Biochemist: The target is an antibiotic biosynthesis monooxygenase from Hyphomicrobiales: MTQTPTKITAILTAHLGKAAELRTLLVGMAPLCRAEPGNLRWDVWRDRTHGERYVLDELYKDAAAVEAHRMTSHYQSYLAKIPELAERTAWILEAVEVV

The starting binder is a nanobody, numbered sequentially along its chain: EVQLQASGGGLVQAGGSLRLSCAASGRDLDLLLMAWFRQAPGKEREFVTAIILEFDLTSYTDSVKGRFTISRDNAKNTVYLEMNSLKPEDTAVYYCATEPLGRRRRRLGRLPFDYWGQGTQVTVSS

The predicted pose of the binder on its target:
């Protein structure tokens, strides 16, 4: 039997002058998200040539874990704060070819 | 190096209240967040609550939401856990934990937090 994890990729582009604050928020979120029972990965990456752009690499054991993540206090607070700091786009993804 | 001291535990009847404290000390006390975990006998350590210090952004596990409140004292690098409407299920050793903001002792982490305090026992009787 094969489990089909659910991936989320998010791109956050900081507003002018907000990149450091955005970075601190994202790094602070990582331990909270990693403590969620269904979270398998929550990593923060930064564009090497556009320092204002961050990419979140999230992986959850299933779709129910994604829904649980979205109901957490920290996710709701983070999502409410992001518009002040950045433009955010996120995609929920399924595997095509992963190891 | 960061050292954490948790205190304020004790015995209380169901419906009662307690306030836990976690004080941080050491060098370079620029902390990213502080958190509380708990561990009941025979169970794994579980997340209770945390605060991202720059934003006062809080998180609570569902079983304590509305009953527990995390807060901080800016002047002393101390966080508090106000526990109200306590239930026997809240009985556990409570641990505080933290992550520094800047350079950290390191590793690509499977561990959620770098620094942990000694626990403080909370016992809620019926």
């Amino acid at each position: 039997m094969t489990q089909t994890p659910t991936k989320i990729t998010a791109i956050l582009t900081a507003h002018l002058g907000k990149a450091a604050e955005l970075r601190t928020l994202l790094v602070g979120m990582a331990p909270l998200c990693r403590a969620e029972p269904g979270n398998l990965r929550w990593d923060v990456w930064r564009d090497r040539t556009h320092g204002e752009r961050y990419v979140l690499d999230e992986l959850y054991k299933d779709a129910a874990a994604v829904e649980a993540h979205r109901m957490t206090s920290h996710y709701q607070s983070y999502l409410a704060k992001i518009p002040e700091l950045a433009e955010r786009t996120a995609w929920i993804l399924e595997a095509v070819e992963v190891v | 190096e960061v050292q954490l001291q948790a205190s304020g535990g004790g015995l209380v009847q169901a419906g009662g209240s307690l306030r836990l404290s976690c004080a941080a000390s050491g060098r370079d006390l620029d902390l990213l967040l502080m958190a509380w975990f708990r561990q009941a006998p025979g169970k794994e350590r579980e997340f209770v609550t945390a605060i991202i210090l720059e934003f006062d952004l809080t998180s609570y596990t569902d079983s304590v939401k509305g009953r527990f409140t995390i807060s901080r004292d800016n002047a002393k690098n101390t966080v508090y856990l106000e526990m109200n409407s306590l239930k026997p299920e809240d009985t556990a050793v409570y641990y505080c934990a933290t992550e520094p903001l800047g350079r950290r002792r390191r590793r690509l982490g499977r561990l959620p937090f770098d620094y942990w305090g000694q626990g403080t026992q909370v016992t809620v009787s019926s």

Structural biologist: All structures and outcomes here are computed predictions about the interface, not measurements.

Biochemist: The first trial is E99L, in the binder's CDR3. What does it do?

Structural biologist: E99 has no stable contact with the target. The calculation favors the change, so this design becomes the parent. L99 only grazes target P31, but binder R110 gains hydrogen bonds to the backbone of target R34 and N39. The benefit may be indirect, through how the loop settles.

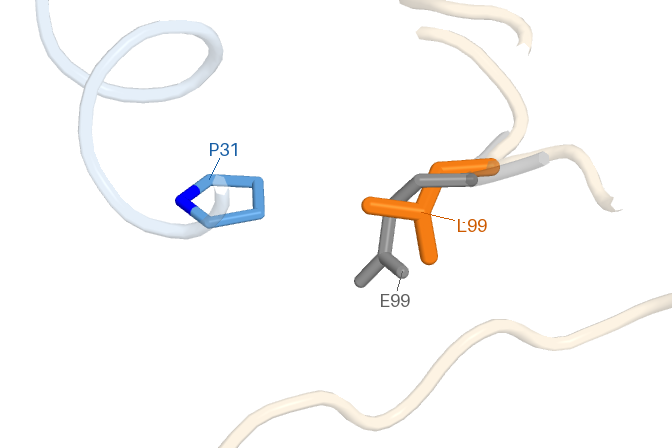
E99L beside target P31, with the old side chain gray, the new one orange and target residues blue. The close-ups each come from a single predicted structure, whose polar contacts are dashed; the text counts only contacts that most of the models share.

Biochemist: What about L32V, in CDR1?

Structural biologist: Binder L32 rests against target V27 and G28. The predicted outcome is essentially unchanged, and the parent stays. Valine reaches target T24 and V27, so a shorter hydrophobic side chain seems adequate.

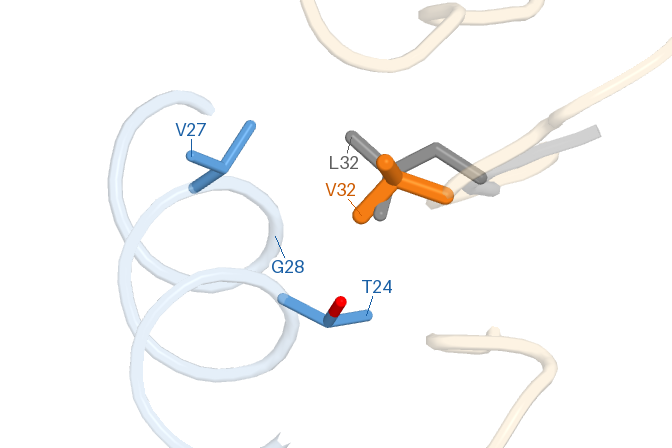
L32V with target T24, V27 and G28.

Biochemist: And A50Y together with L111D?

Structural biologist: A50, in CDR2, brushes target L32, while L111, in CDR3, lies against target P31, R34 and A35. The pair brings a large predicted loss. Y50 presses on target L32, and D111 holds no contact. Crowding by tyrosine or a charge replacing hydrophobic packing could each be responsible.

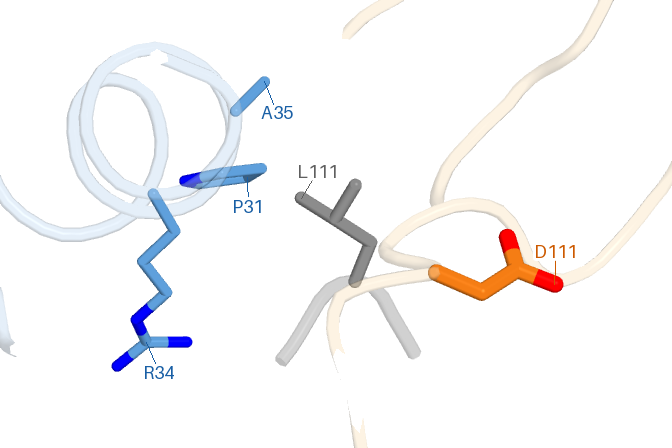
L111D with target P31, R34 and A35.

Biochemist: How does E54L fare, in CDR2?

Structural biologist: E54 touches target T24 and sits near the like charge of target E21. The calculation is indifferent, so the change is dropped. Leucine still touches T24, and the charge repulsion it removes apparently costs little.

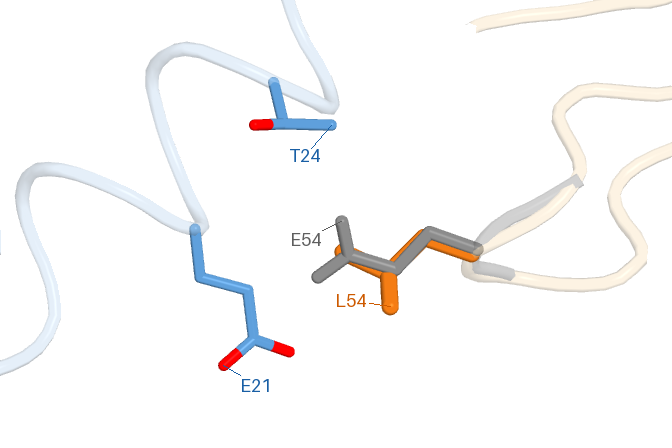
E54L with target E21 and T24.

Biochemist: Staying in CDR2, what about L57I?

Structural biologist: L57 nestles against target M29, H74, S77 and Y78. This is a predicted gain, and I57 joins L99 in the parent. Isoleucine keeps those contacts except Y78. Its branched shape may fit better, though the contacts alone don't explain the gain.

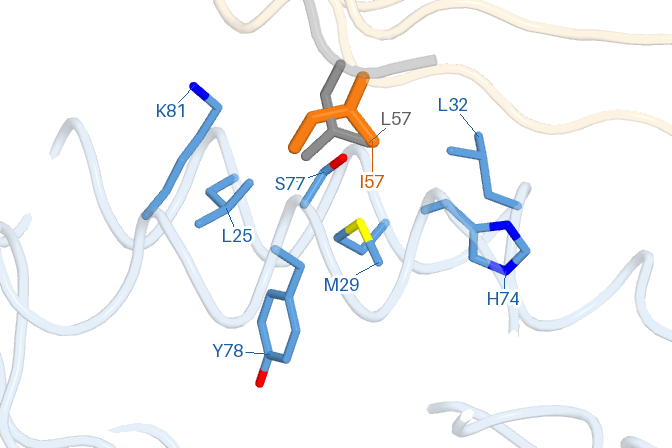
L57I amid target residues including M29, H74, S77 and Y78.

Biochemist: Suppose L33F is paired with S59P?

Structural biologist: L33, in CDR1, touches target P31. S59, in CDR2, sits against target L32 and H74 and hydrogen-bonds to H74. The pair is strongly disfavored by the calculation. F33 adds contact with target L32, while P59 keeps the packing without the hydrogen bond. That lost bond is a plausible cause, as is the bulk of F33.

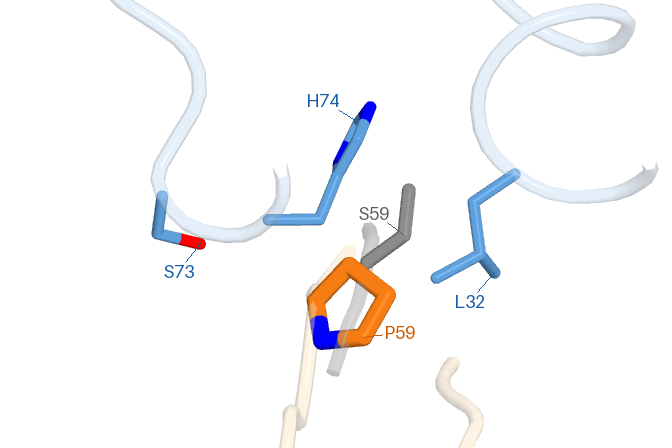
S59P with target L32, S73 and H74.

Biochemist: What does L32V do in the parent carrying I57?

Structural biologist: Here binder L32 touches target T24, V27 and G28. Neither gain nor loss is predicted, and leucine stays. Valine gives up G28, but neighboring binder L33 picks it up, perhaps compensating.

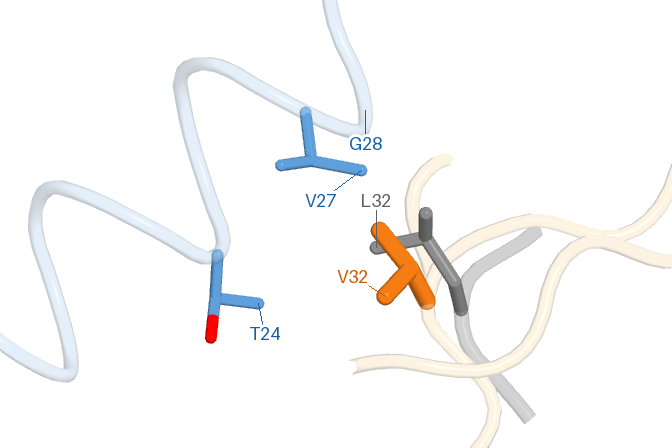
L32V beside target T24, V27 and G28.

Biochemist: And L33F with T58Q?

Structural biologist: L33 lies on target P31, and T58, in CDR2, skims target L32, S73 and H74. A large loss is predicted. F33 retains P31, and Q58 still skims S73 and H74, so the contacts explain little. L33F appears in both this pair and the earlier one, which casts suspicion on the ring without isolating it.

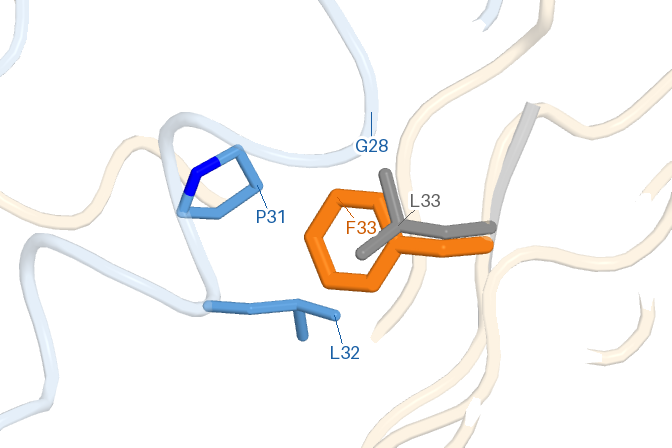
L33F with target G28, P31 and L32.

Biochemist: What happens with R110S, in CDR3?

Structural biologist: R110 hydrogen-bonds to the backbone of target R34, N39 and L40 and to the N39 side chain, and leans on R34 and L40. The calculation disfavors the change. Serine keeps none of these contacts, probably because it lacks arginine's reach and multiple hydrogen-bond donors.

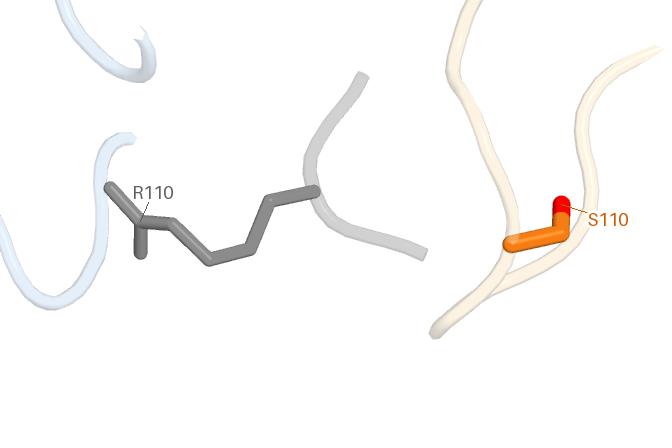
R110S, with the old binder laid onto the new pose and no target residue close enough to draw.

Biochemist: How about L32Q?

Structural biologist: Binder L32 contacts target T24, V27 and G28. The result is a predicted loss. Glutamine still touches T24 and V27 and even hydrogen-bonds to the T24 backbone. Since valine is tolerated, this patch of helix probably prefers a nonpolar partner.

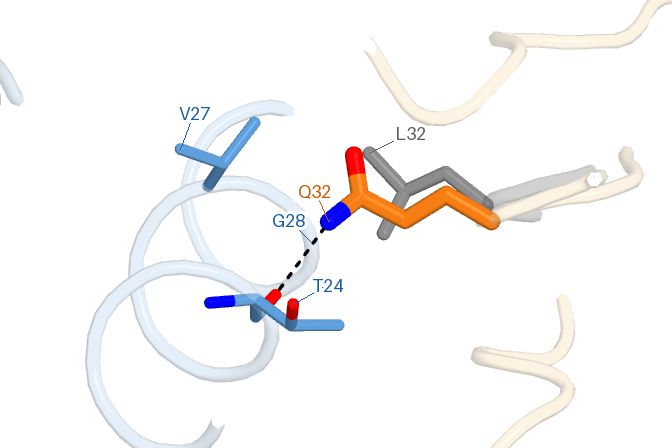
L32Q with target T24, V27 and G28.

Biochemist: And L33I combined with S59P?

Structural biologist: L33 touches target P31, while S59 contacts target L32 and donates or accepts a hydrogen bond at H74. The calculation strongly disfavors the combination. I33 touches target P31 and L32, and P59 again lacks the bond. Proline may also strain the binder's strand, but it has a partner change in both trials, so blame remains uncertain.

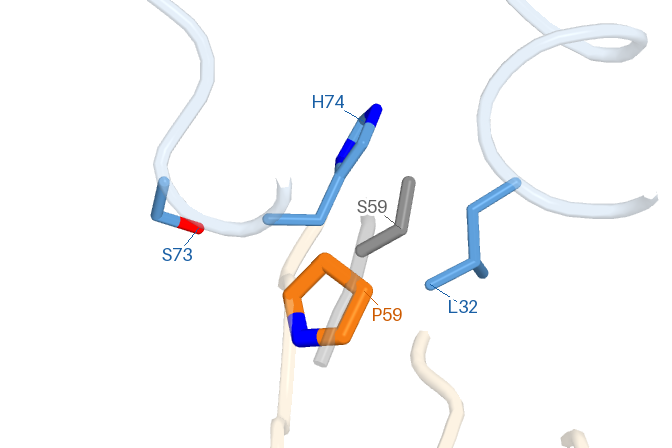
S59P beside target L32, S73 and H74.

Biochemist: What does E54L do in the current parent?

Structural biologist: E54 now has no persistent target contact. The prediction hardly moves, and glutamate stays. Leucine merely brushes target E21 and T24, suggesting a peripheral position.

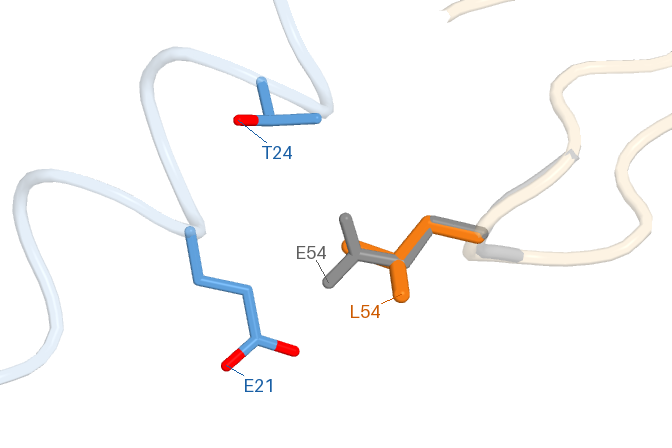
E54L beside target E21 and T24.

Biochemist: And its neighbor, with F55N?

Structural biologist: F55 fits against target E21, T24, L25 and K81. Replacing it gives a large predicted loss. Asparagine only grazes L25, the binder shifts, and binder I52 and I57 both lose target M29. The ring probably anchors CDR2, which a small polar group cannot do.

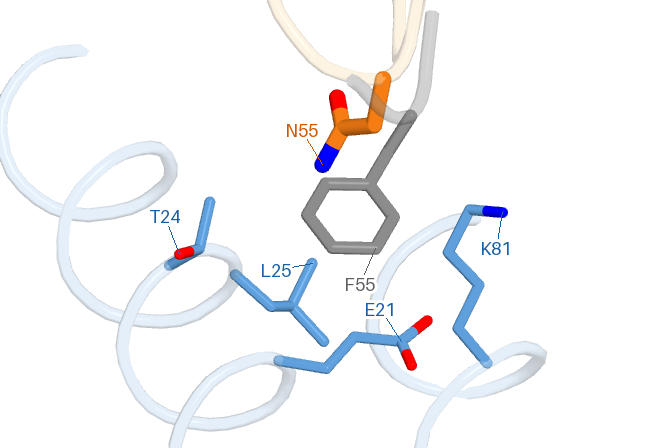
F55N with target E21, T24, L25 and K81.

Biochemist: What about F55I?

Structural biologist: It replaces the same ring against target E21, T24, L25 and K81, and is also heavily disfavored by the calculation. Isoleucine keeps only T24 and L25. The binder shifts again, making some new contacts, but its I57 loses target M29 and H74. Hydrophobicity alone seems insufficient without the ring's size and flat shape.

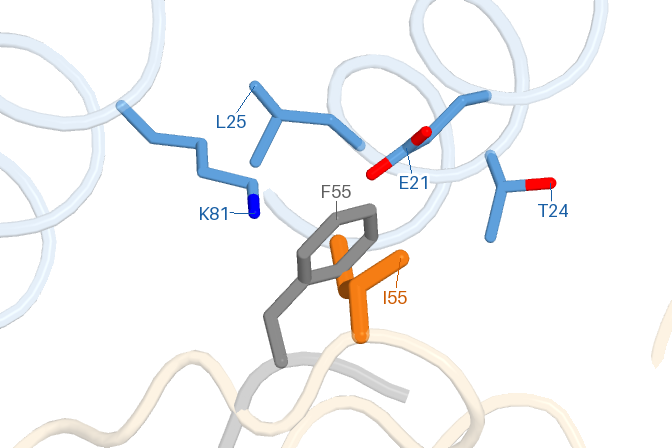
F55I with target E21, T24, L25 and K81.

Biochemist: How does L111V fare?

Structural biologist: In this parent, L111 touches only target P31. It comes out about even in the calculation and isn't kept. Valine has no stable contact, so that bit of packing seems dispensable.

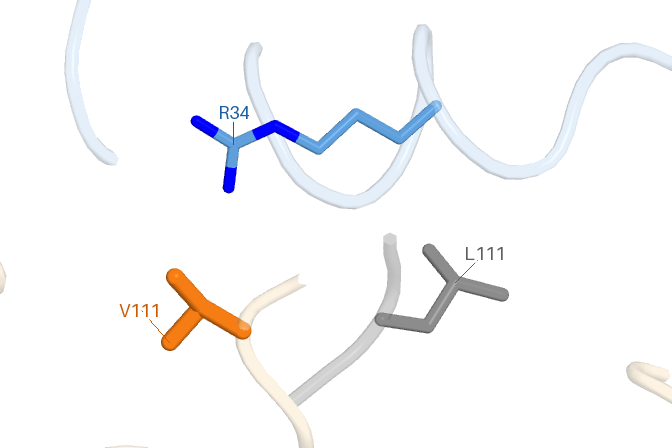
L111V near target R34, with the old binder laid onto the new pose.

Biochemist: And R107G, also in CDR3?

Structural biologist: R107 makes no lasting contact with the target. No real difference is predicted, and the parent stands. Glycine makes none either, so unlike R110, this arginine appears to contribute little.

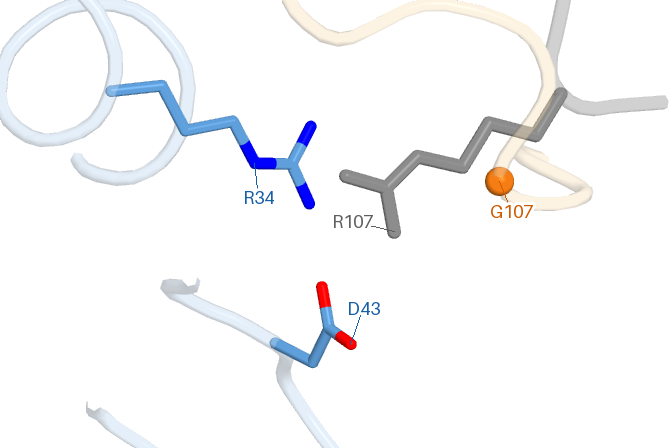
R107G with target R34 and D43.

Biochemist: What about L32V together with P112Y?

Structural biologist: Binder L32 touches target T24, V27 and G28, while P112, in CDR3, has no stable contact. The pair is favored by the calculation, and both changes enter the parent. V32 keeps only V27 and Y112 makes no stable contact, but binder L111 gains target R34. L32V alone is neutral, which points to P112Y or the combination, perhaps through a reshaped loop.

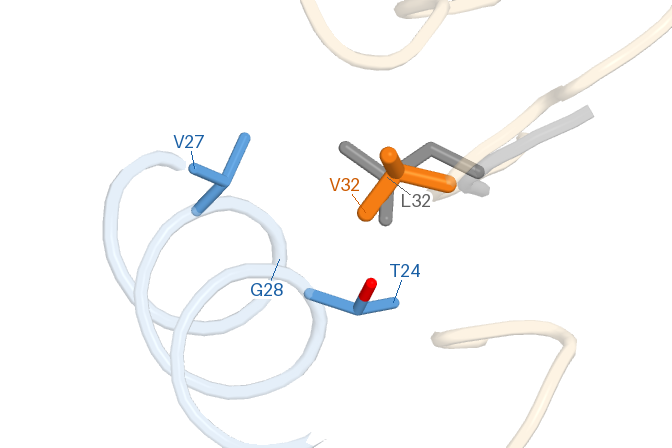
L32V shown against target T24, V27 and G28.

Biochemist: What does R110L do?

Structural biologist: R110 still hydrogen-bonds to target R34, N39 and L40. The change yields a predicted loss. Leucine holds no contact, and binder L111 also loses target P31 and R34. Taken with serine, this suggests the site needs a long hydrogen-bond donor, which hydrophobic bulk cannot replace.

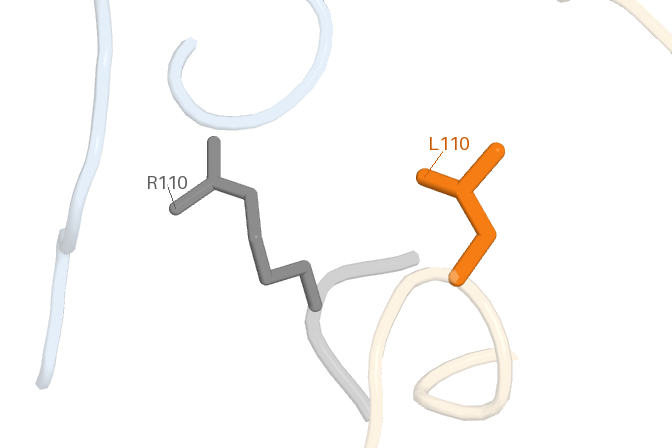
R110L, with the old binder laid onto the new pose and no target residue near enough to draw.

Biochemist: And L33I by itself?

Structural biologist: L33 now lies against target G28, P31 and L32. The calculation shows no clear preference, so leucine stays. Isoleucine keeps P31 and L32, apparently enough. That makes S59P the likelier culprit in their earlier pairing, although the parent differs.

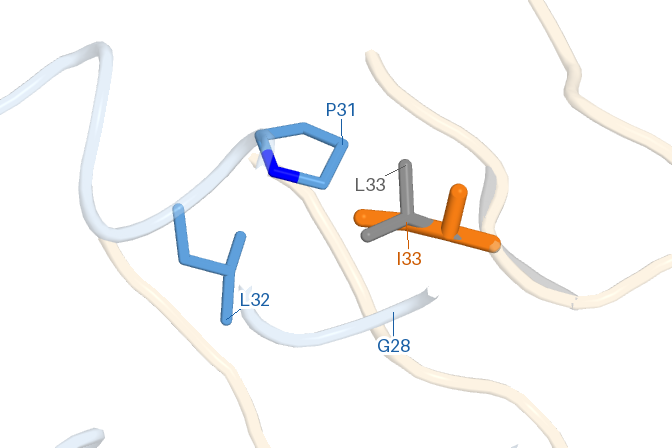
L33I with target G28, P31 and L32.

Biochemist: Which design is best overall?

Structural biologist: The one carrying L32V, L57I, E99L and P112Y. It shows a large predicted gain over the start, and its interface is modelled with confidence.

Its sequence is: EVQLQASGGGLVQAGGSLRLSCAASGRDLDLVLMAWFRQAPGKEREFVTAIILEFDITSYTDSVKGRFTISRDNAKNTVYLEMNSLKPEDTAVYYCATLPLGRRRRRLGRLYFDYWGQGTQVTVSS

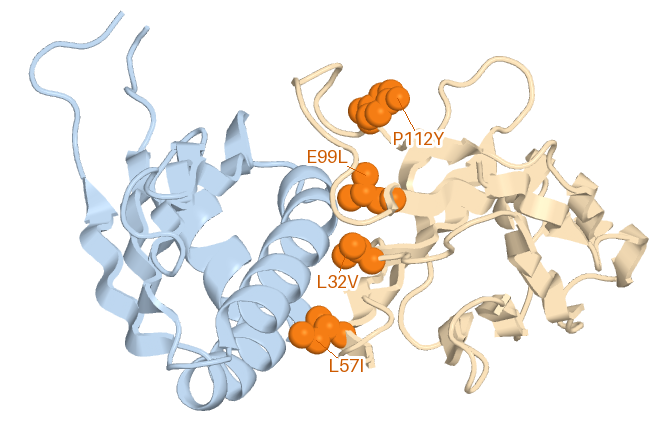
The whole final complex, with the target pale blue, the binder pale orange and side chains that differ from the start as orange spheres.

Biochemist: So what does this target want from a binder?

Structural biologist: The predictions favor a largely hydrophobic face against its helices, with specific hydrogen bonds alongside. Binder position 55 seems to need a large ring, as phenylalanine spans target E21, T24, L25, K81 and L85. Position 110 favors arginine, reaching the backbone of target R34, N39 and L40. Isoleucine is preferred to leucine at 57, against target H74 and S77, and serine at 59 supplies a hydrogen bond to H74.

Aliphatic side chains suit binder positions 32 and 33, which with I52 cover target V27, G28, M29, P31 and L32. In CDR3, leucine at 99 is favored, and tyrosine at 112 alongside V32, both probably acting indirectly. Positions 54 and 107 tolerate the changes tried, and 111 tolerates valine.

The predictions argue against shrinking F55, replacing R110 or putting polar glutamine at 32. S59P, L33F, T58Q, A50Y and L111D also deserve caution, especially the first two, though each appears only in paired changes.